# Side-chain swaps in a nanobody against a serine/threonine protein kinase

The target was a eukaryotic non-specific serine/threonine protein kinase, possibly just one domain of it.

Target sequence: MIEGRMHDEKVDLWSLGVLCYEFLVGKPPFETNTYQETYQRISRVEYTFPDFVTEGARDLISRLLLHNPSQRSTLREVLKHPWITANSSKPNCQKGKESTSKQS

Starting nanobody, numbered sequentially along the chain: QVKLEESGGGLVQAGGSLRLSCAASGSTAYLFPEGWFRQAPGKEREFVADISILYGGPYYADSVKGRFTIYRDNYKNTVYLQMNSLKPEDTAVYYCNALDYYILYHYWGQGTQVTVSS

In silico complex, binder last:
Amino acid sequence: MIEGRMHDEKVDLWSLGVLCYEFLVGKPPFETNTYQETYQRISRVEYTFPDFVTEGARDLISRLLLHNPSQRSTLREVLKHPWITANSSKPNCQKGKESTSKQS
Amino acid sequence: QVKLEESGGGLVQAGGSLRLSCAASGSTAYLFPEGWFRQAPGKEREFVADISILYGGPYYADSVKGRFTIYRDNYKNTVYLQMNSLKPEDTAVYYCNALDYYILYHYWGQGTQVTVSS
């Protein structure tokens, strides 16, 4: 059984933020070892960026990972974001695949 | 491995009560049970109730509002559906839905039968 729950646009944009963070950092933004702490971090939107994440990427991700759906960027706003437009004009634009692979 | 453990279904007379529970576990601490859907024979699966980190809640379908209550226990990673004043039209298989906040994927339980006799 694989039927997903119906998504609205705002949930899909949260998922884009999680994916962007994970591609850049190499691990997800709210990672902990317990359901209780992970729940708390997600509900409070508690995460940090390593020093190597650029200001453009931080700005985009911060506009996607917001608890209040009305405050999250719309899909239209995401497509116009400077970090997206600068990178999406290239044939193989990837949101930090190579740049996050690893300082460890 | 994702695991959804549903319980609390069964046979009950009209006007009675049942409490469904769904405990979620996976390889990471990102999987949370968030709600319930149901499917009666010959009908499409329909929303019953949820309580979600992203969507908020609790929210209820009109057909169950005032009779059903959804709540969660974060320490047990479990969501409950208290079903009161049950009617024959509530007869269905009830499916737990959980969201994995890392991959943003919905998992479904195997379903638990609720049968309300008149």

All structures and binding effects described here came from computational prediction, not from measurement.

## Trial 1: Y30S/Y105I

Y30S/Y105I was predicted to leave binding about unchanged, so the starting nanobody remained the working design. In CDR1, Y30 had rested against target loop residues P28, F30 and E31 and hydrogen-bonded to the E31 backbone. Y105 in CDR3 had no consistent partner. The variant could not be placed reliably, so the contacts did not explain why losing the Y30 ring was tolerated.

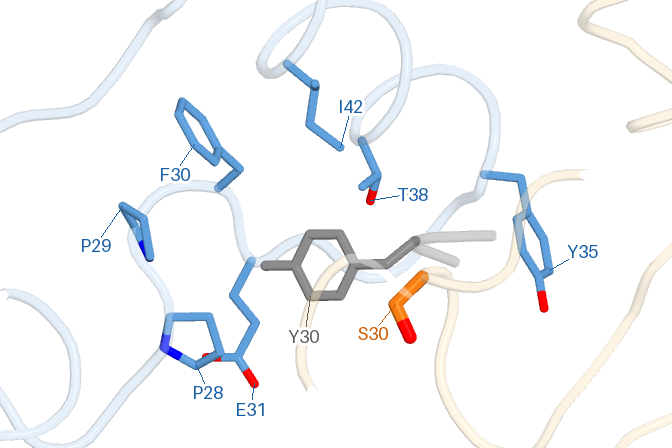
Y30S beside target P28, F30 and E31, with the old side chain gray, the new one orange and target residues blue. Only one of the repeated predictions is pictured each time, with dashes for its possible hydrogen bonds; some don't hold up in repeat predictions, and the text doesn't count them.

## Trial 2: L31G/Y101K

Computed binding went down with L31G/Y101K, and the pair was dropped. L31 in CDR1 had only grazed target Y35, while Y101 in CDR3 lay against target I42. No dependable model of the new complex emerged. Glycine may have loosened CDR1, or lysine's charge may have suited the nonpolar I42 poorly.

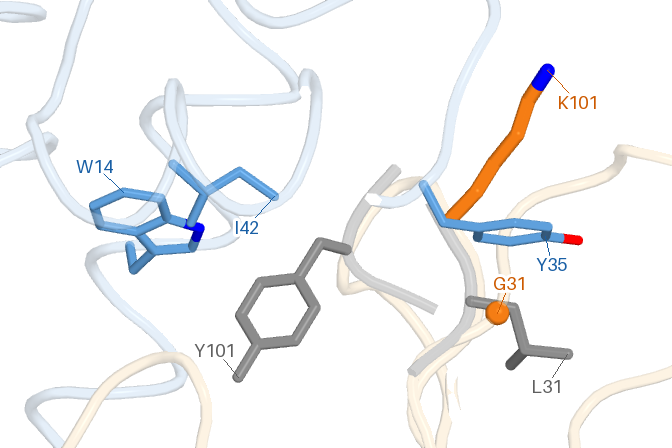
L31G/Y101K laid onto the earlier design's pose, near target W14, Y35 and I42.

## Trial 3: Y101T/Y105R

The CDR3 pair Y101T/Y105R was predicted to be harmless but offered no gain and was not kept. Threonine removed the ring that had touched target I42, and arginine added charge at a position without a steady contact. Although the variant's placement was uncertain, the result suggested that the starting design did not strictly need an aromatic residue at 101.

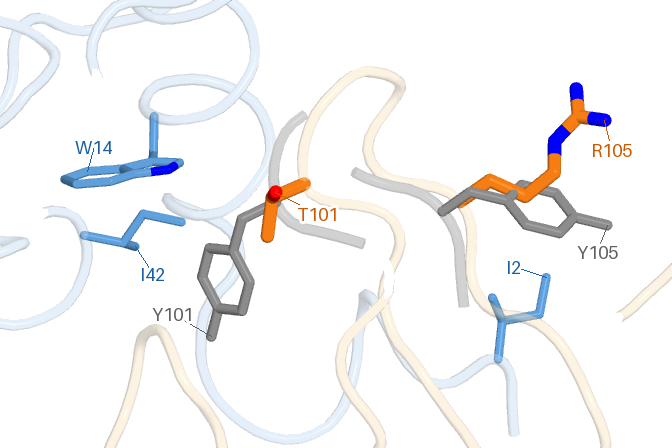
Y101T/Y105R with target I2, W14 and I42.

## Trial 4: Y30N/L31I

Y30N/L31I brought neither a predicted gain nor a loss, and the working design stood. Within CDR1, a small amide replaced the ring lying on target P28, F30 and E31, while position 31 stayed aliphatic. The new contacts could not be established, but Y30 again appeared more replaceable than its contacts implied.

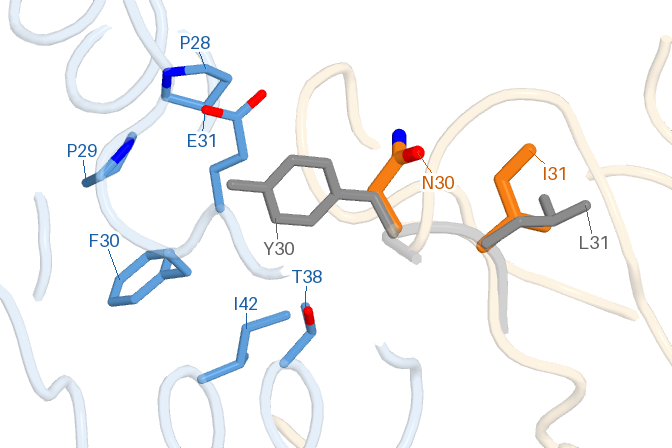
Y30N/L31I near target P28, F30, E31 and T38.

## Trial 5: F32V/I53Y

The F32V/I53Y variant was a poorer predicted binder and was set aside. Both original residues had gripped a target helix: F32 in CDR1 covered Y35, T38 and Y39, and I53 in CDR2 met Y39, I42 and S43. The I53 backbone also hydrogen-bonded to target H67. Valine may have left a gap or tyrosine may have crowded the helix, but there was no trustworthy structure to decide between them.

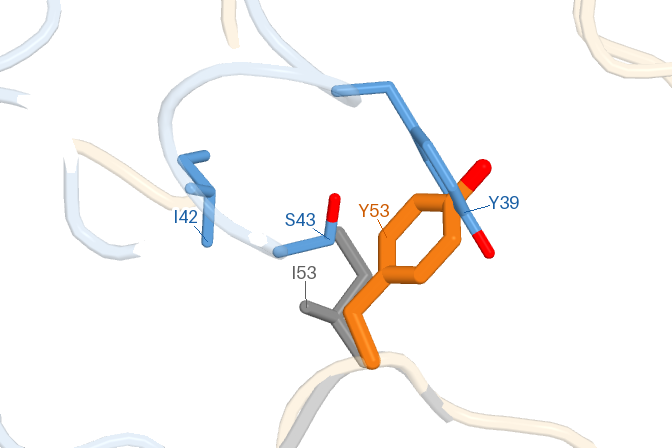
I53Y laid onto the earlier design's pose, beside target Y39, I42 and S43.

## Trial 6: A29I/Y55H

Computed binding held roughly level with A29I/Y55H, and neither swap was retained. In CDR1, A29 had touched target T34 and Y35 and made a backbone hydrogen bond to T38. Isoleucine lacked that bond but extended the packing to target N33 and T38. In CDR2, position 55 traded target V11 for P69. These changes may have been minor, or may have cancelled.

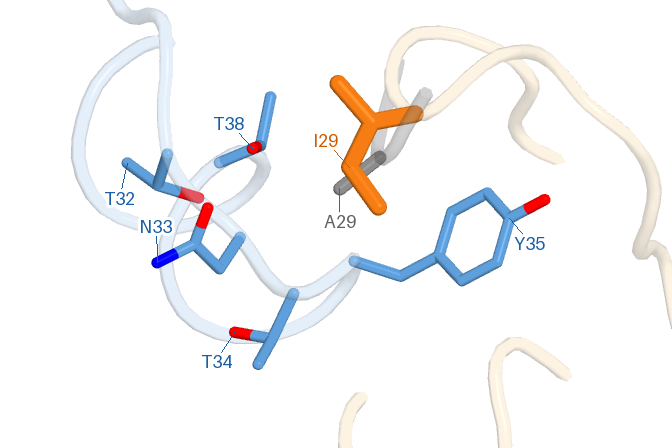
A29I among target N33, T34, Y35 and T38.

## Trial 7: L31F/N97Q

L31F/N97Q was predicted to be neutral and was not carried forward. Phenylalanine at CDR1 position 31 merely brushed target Y35, as leucine had, and glutamine at CDR3 position 97 lost a marginal contact with target R5. Binder F32 newly reached target I42. Both swapped positions seemed too peripheral for these changes to matter much.

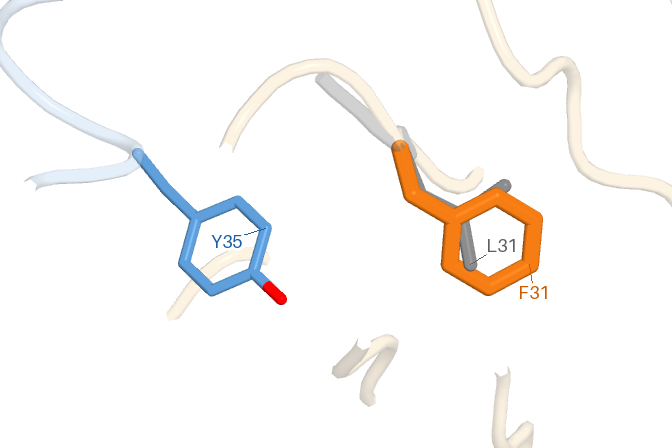
L31F next to target Y35.

## Trial 8: A29L/D50E

A29L/D50E was predicted to improve binding and became the working design. In CDR1, leucine kept alanine's contacts with target T34 and Y35 and added N33, though the backbone bond to T38 disappeared. In CDR2, D50 had formed a salt bridge with target R5, whereas E50 only skimmed target I2 in this model.

Leucine may have covered the start of the target helix better. However, isoleucine had reached the same area in trial 6 without a net gain, and the paired swaps left the credit undivided.

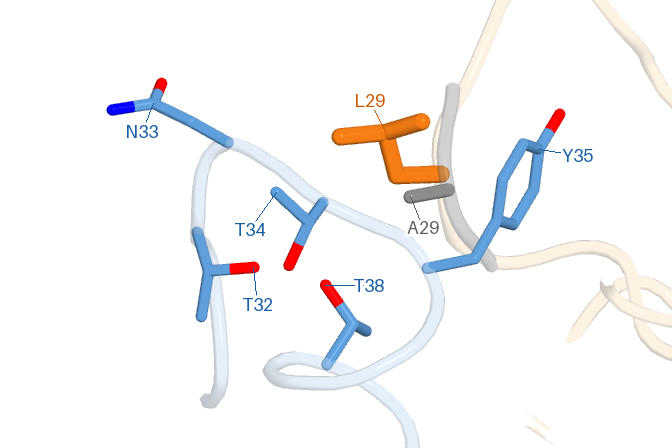
A29L with target N33, T34, Y35 and T38.

## Trial 9: L29S/I53F

L29S/I53F produced a large predicted loss and was discarded. Binder L29 had covered target N33, T34 and Y35, and binder I53 had fitted against Y39, I42 and S43. The variant's binding geometry was unresolved. Serine offered less nonpolar surface, and a ring at 53 again accompanied a loss, as in trial 5, so either swap could have contributed.

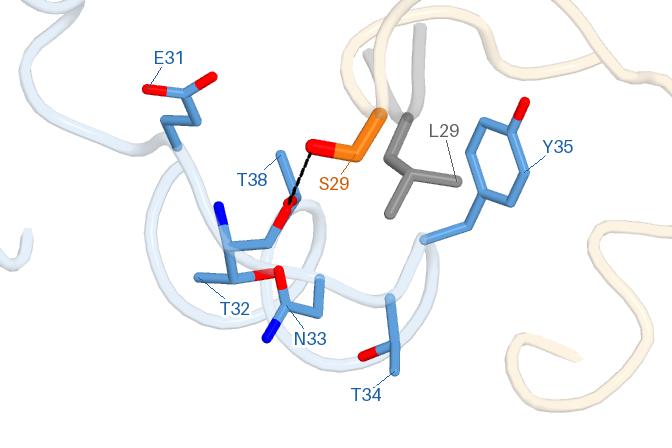
L29S beside target N33, T34 and Y35.

## Trial 10: Y102H

On its own, Y102H was predicted to be harmless, with no advantage, so the working design kept tyrosine. At this CDR3 position, histidine preserved the hydrogen bond to target E22 and the contact with P28, although it no longer packed against E22. Binder H106 also reached target I2. A smaller ring able to donate a hydrogen bond apparently sufficed.

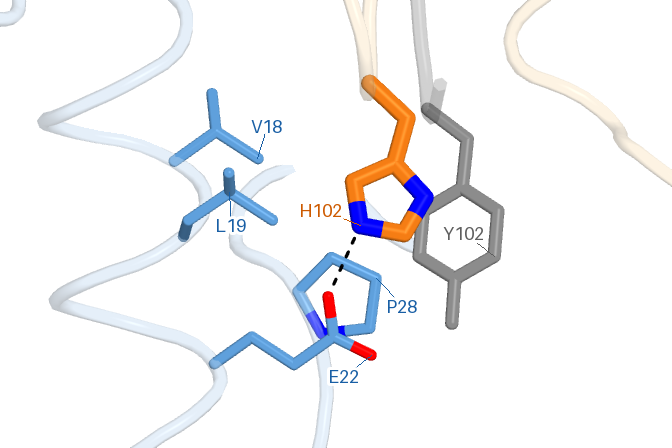
Y102H with target V18, L19, E22 and P28.

## Trial 11: L29D

The single CDR1 swap L29D was predicted to impair binding, and leucine stayed. Aspartate still touched target T34 and Y35 but exchanged N33 for T38. Binder Y30 shifted a hydrogen bond from the backbone of target P29 to that of F30 and reached I42, while binder Y102 reached target V18.

Those additions did not compensate. A plausible reason was the cost of stripping water from a carboxylate without giving it a charged partner.

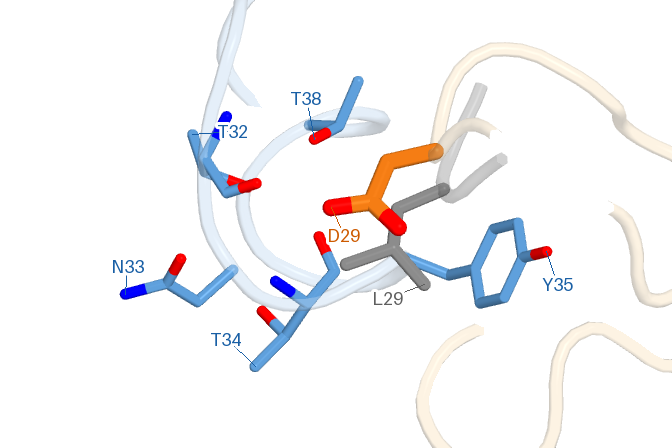
L29D near target N33, T34, Y35 and T38.

## Trial 12: Y101I/Y102W

With Y101I/Y102W, computed binding went down sharply, and the working design was unchanged. In CDR3, Y101 had bridged target W14 and I42, while Y102 lay on target E22 and P28 and hydrogen-bonded to E22. The variant yielded no reliable arrangement. Since threonine at 101 and histidine at 102 had been tolerated, tryptophan's bulk was a reasonable suspect, but isoleucine could not be cleared.

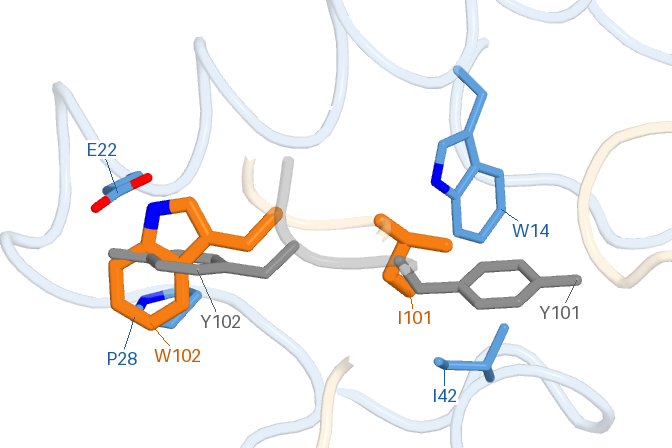
Y101I/Y102W among target W14, E22, P28 and I42.

## Trial 13: L54Y/Y59H

The CDR2 pair L54Y/Y59H gave a predicted gain and was adopted. L54 had leaned on target W14. Tyrosine kept that contact, extended to target V11 and R72, and hydrogen-bonded to that arginine. Elsewhere, binder N74 gained contact with target Q36, and binder L104 lost contact with target S15.

Position 59 had no steady partner before or after. That made tyrosine's ring and polar tip the likelier source of the gain, although it was not tested alone.

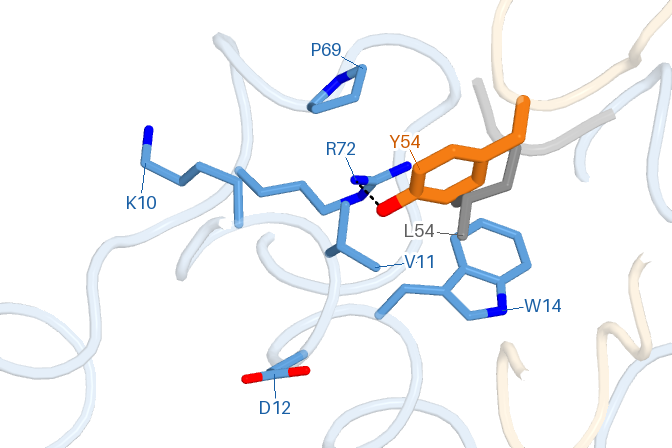
L54Y with target V11, W14 and R72.

## Trial 14: L104G

L104G was predicted to be helpful and joined the working design. This CDR3 leucine had rested on target V11 and W14. Glycine gave up that packing and formed a backbone hydrogen bond to target S15. Binder Y54 also gained contact with target K10, and binder H106 bonded to the backbone of target R5. Removing the side chain probably let the loop's main chain settle closer to the helix.

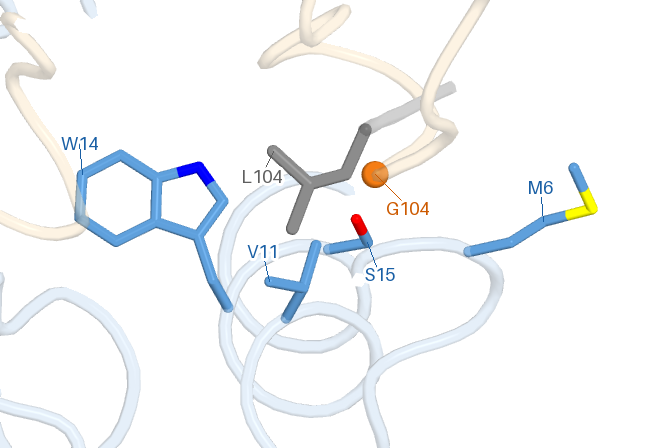
L104G beside target V11, W14 and S15.

## Trial 15: Y55F/Y101F

Y55F/Y101F was predicted to be harmful, so both tyrosines remained. In CDR3, F101 preserved the packing on target W14 and I42 and the backbone bond to W14. In CDR2, position 55 moved from target R5 to H7 and V11. Target R5 also lost its backbone bond with binder H106 and a salt bridge that binder E50 made in the working design.

Binder H106 bonded to target D8 instead, and binder L99 met target V11. The disruption around R5 may have explained the loss, but neither hydroxyl was removed separately.

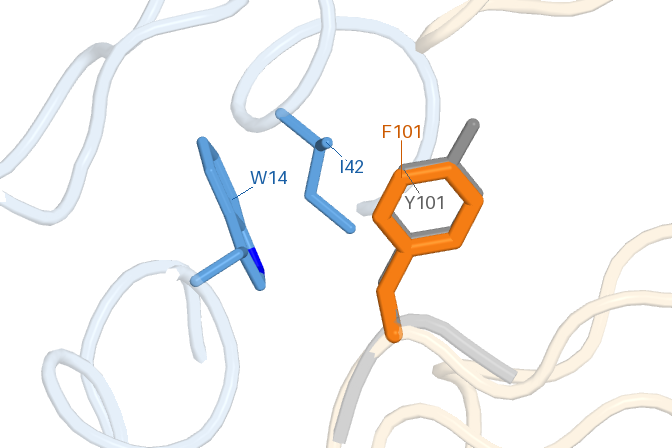
Y101F with target W14 and I42.

## Trial 16: Y54H/Y55L

Y54H/Y55L made a better predicted binder, and both CDR2 swaps were kept. Y54 had packed against target K10, V11 and R72, hydrogen-bonding to R72 and the backbones of K10 and V11. Histidine instead lay on target W14 and bonded to target H67 and R72. Leucine at 55 maintained contact with target R5 and added P69.

Hydrogen bonds were lost between binder R72 and target Y39, binder I103 and target S15, and binder H106 and target R5. A closer fit of the smaller side chains may have outweighed these losses, though their separate contributions were unknown.

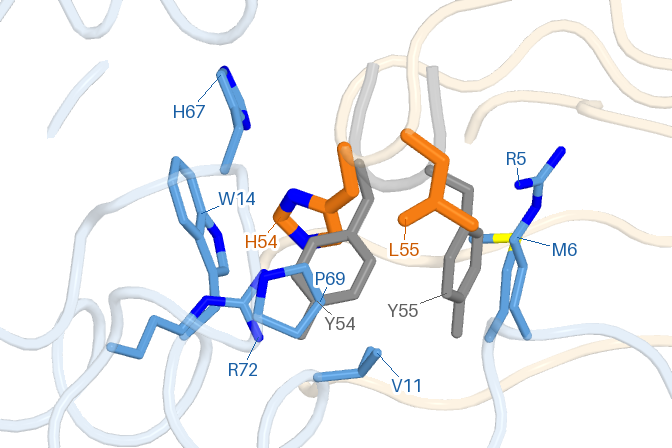
Y54H/Y55L among target R5, W14, H67, P69 and R72.

## The design with A29L/D50E/L54H/Y55L/Y59H/L104G

The best design overall was the one from trial 16. It was a far better predicted binder than the starting nanobody, and its interface was modelled with confidence.

Final sequence: QVKLEESGGGLVQAGGSLRLSCAASGSTLYLFPEGWFRQAPGKEREFVAEISIHLGGPHYADSVKGRFTIYRDNYKNTVYLQMNSLKPEDTAVYYCNALDYYIGYHYWGQGTQVTVSS

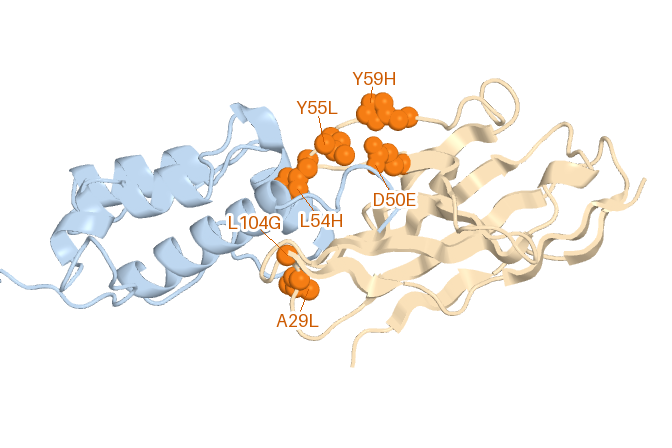
The whole final complex, with the target pale blue, the binder pale orange and side chains that differ from the start as orange spheres.

## What the predictions favored for this target

Much of the modelled interface lay on the target helix from Y35 to S43 and the loop before it. Binder L29, Y30, F32 and I53 covered this surface, supported by framework residues R72, N74, Y75 and N77 and by backbone bonds from G26 and T28. At 29, the predictions favored nonpolar leucine over charged aspartate. They also supported keeping an aromatic residue at 32 and a branched aliphatic one at 53, although that evidence came from paired swaps. Position 30 tolerated small polar residues in the starting design.

Around target W14, the predictions favored a hydrogen-bonding ring at binder position 54 that reached target R72, with histidine beside L55 the best combination tried. Glycine was preferred to leucine at 104. Binder Y101 linked target W14 and I42, while position 102 suited tyrosine or histidine, either of which could bond to target E22.

The clearest thing to avoid was aspartate at 29, which lowered computed binding by itself. Predicted losses also accompanied pairs that placed a ring at 53 while shrinking 29 or 32, as well as L31G/Y101K, Y101I/Y102W and Y55F/Y101F. Those warnings applied to the combinations, because none of their swaps was tested alone.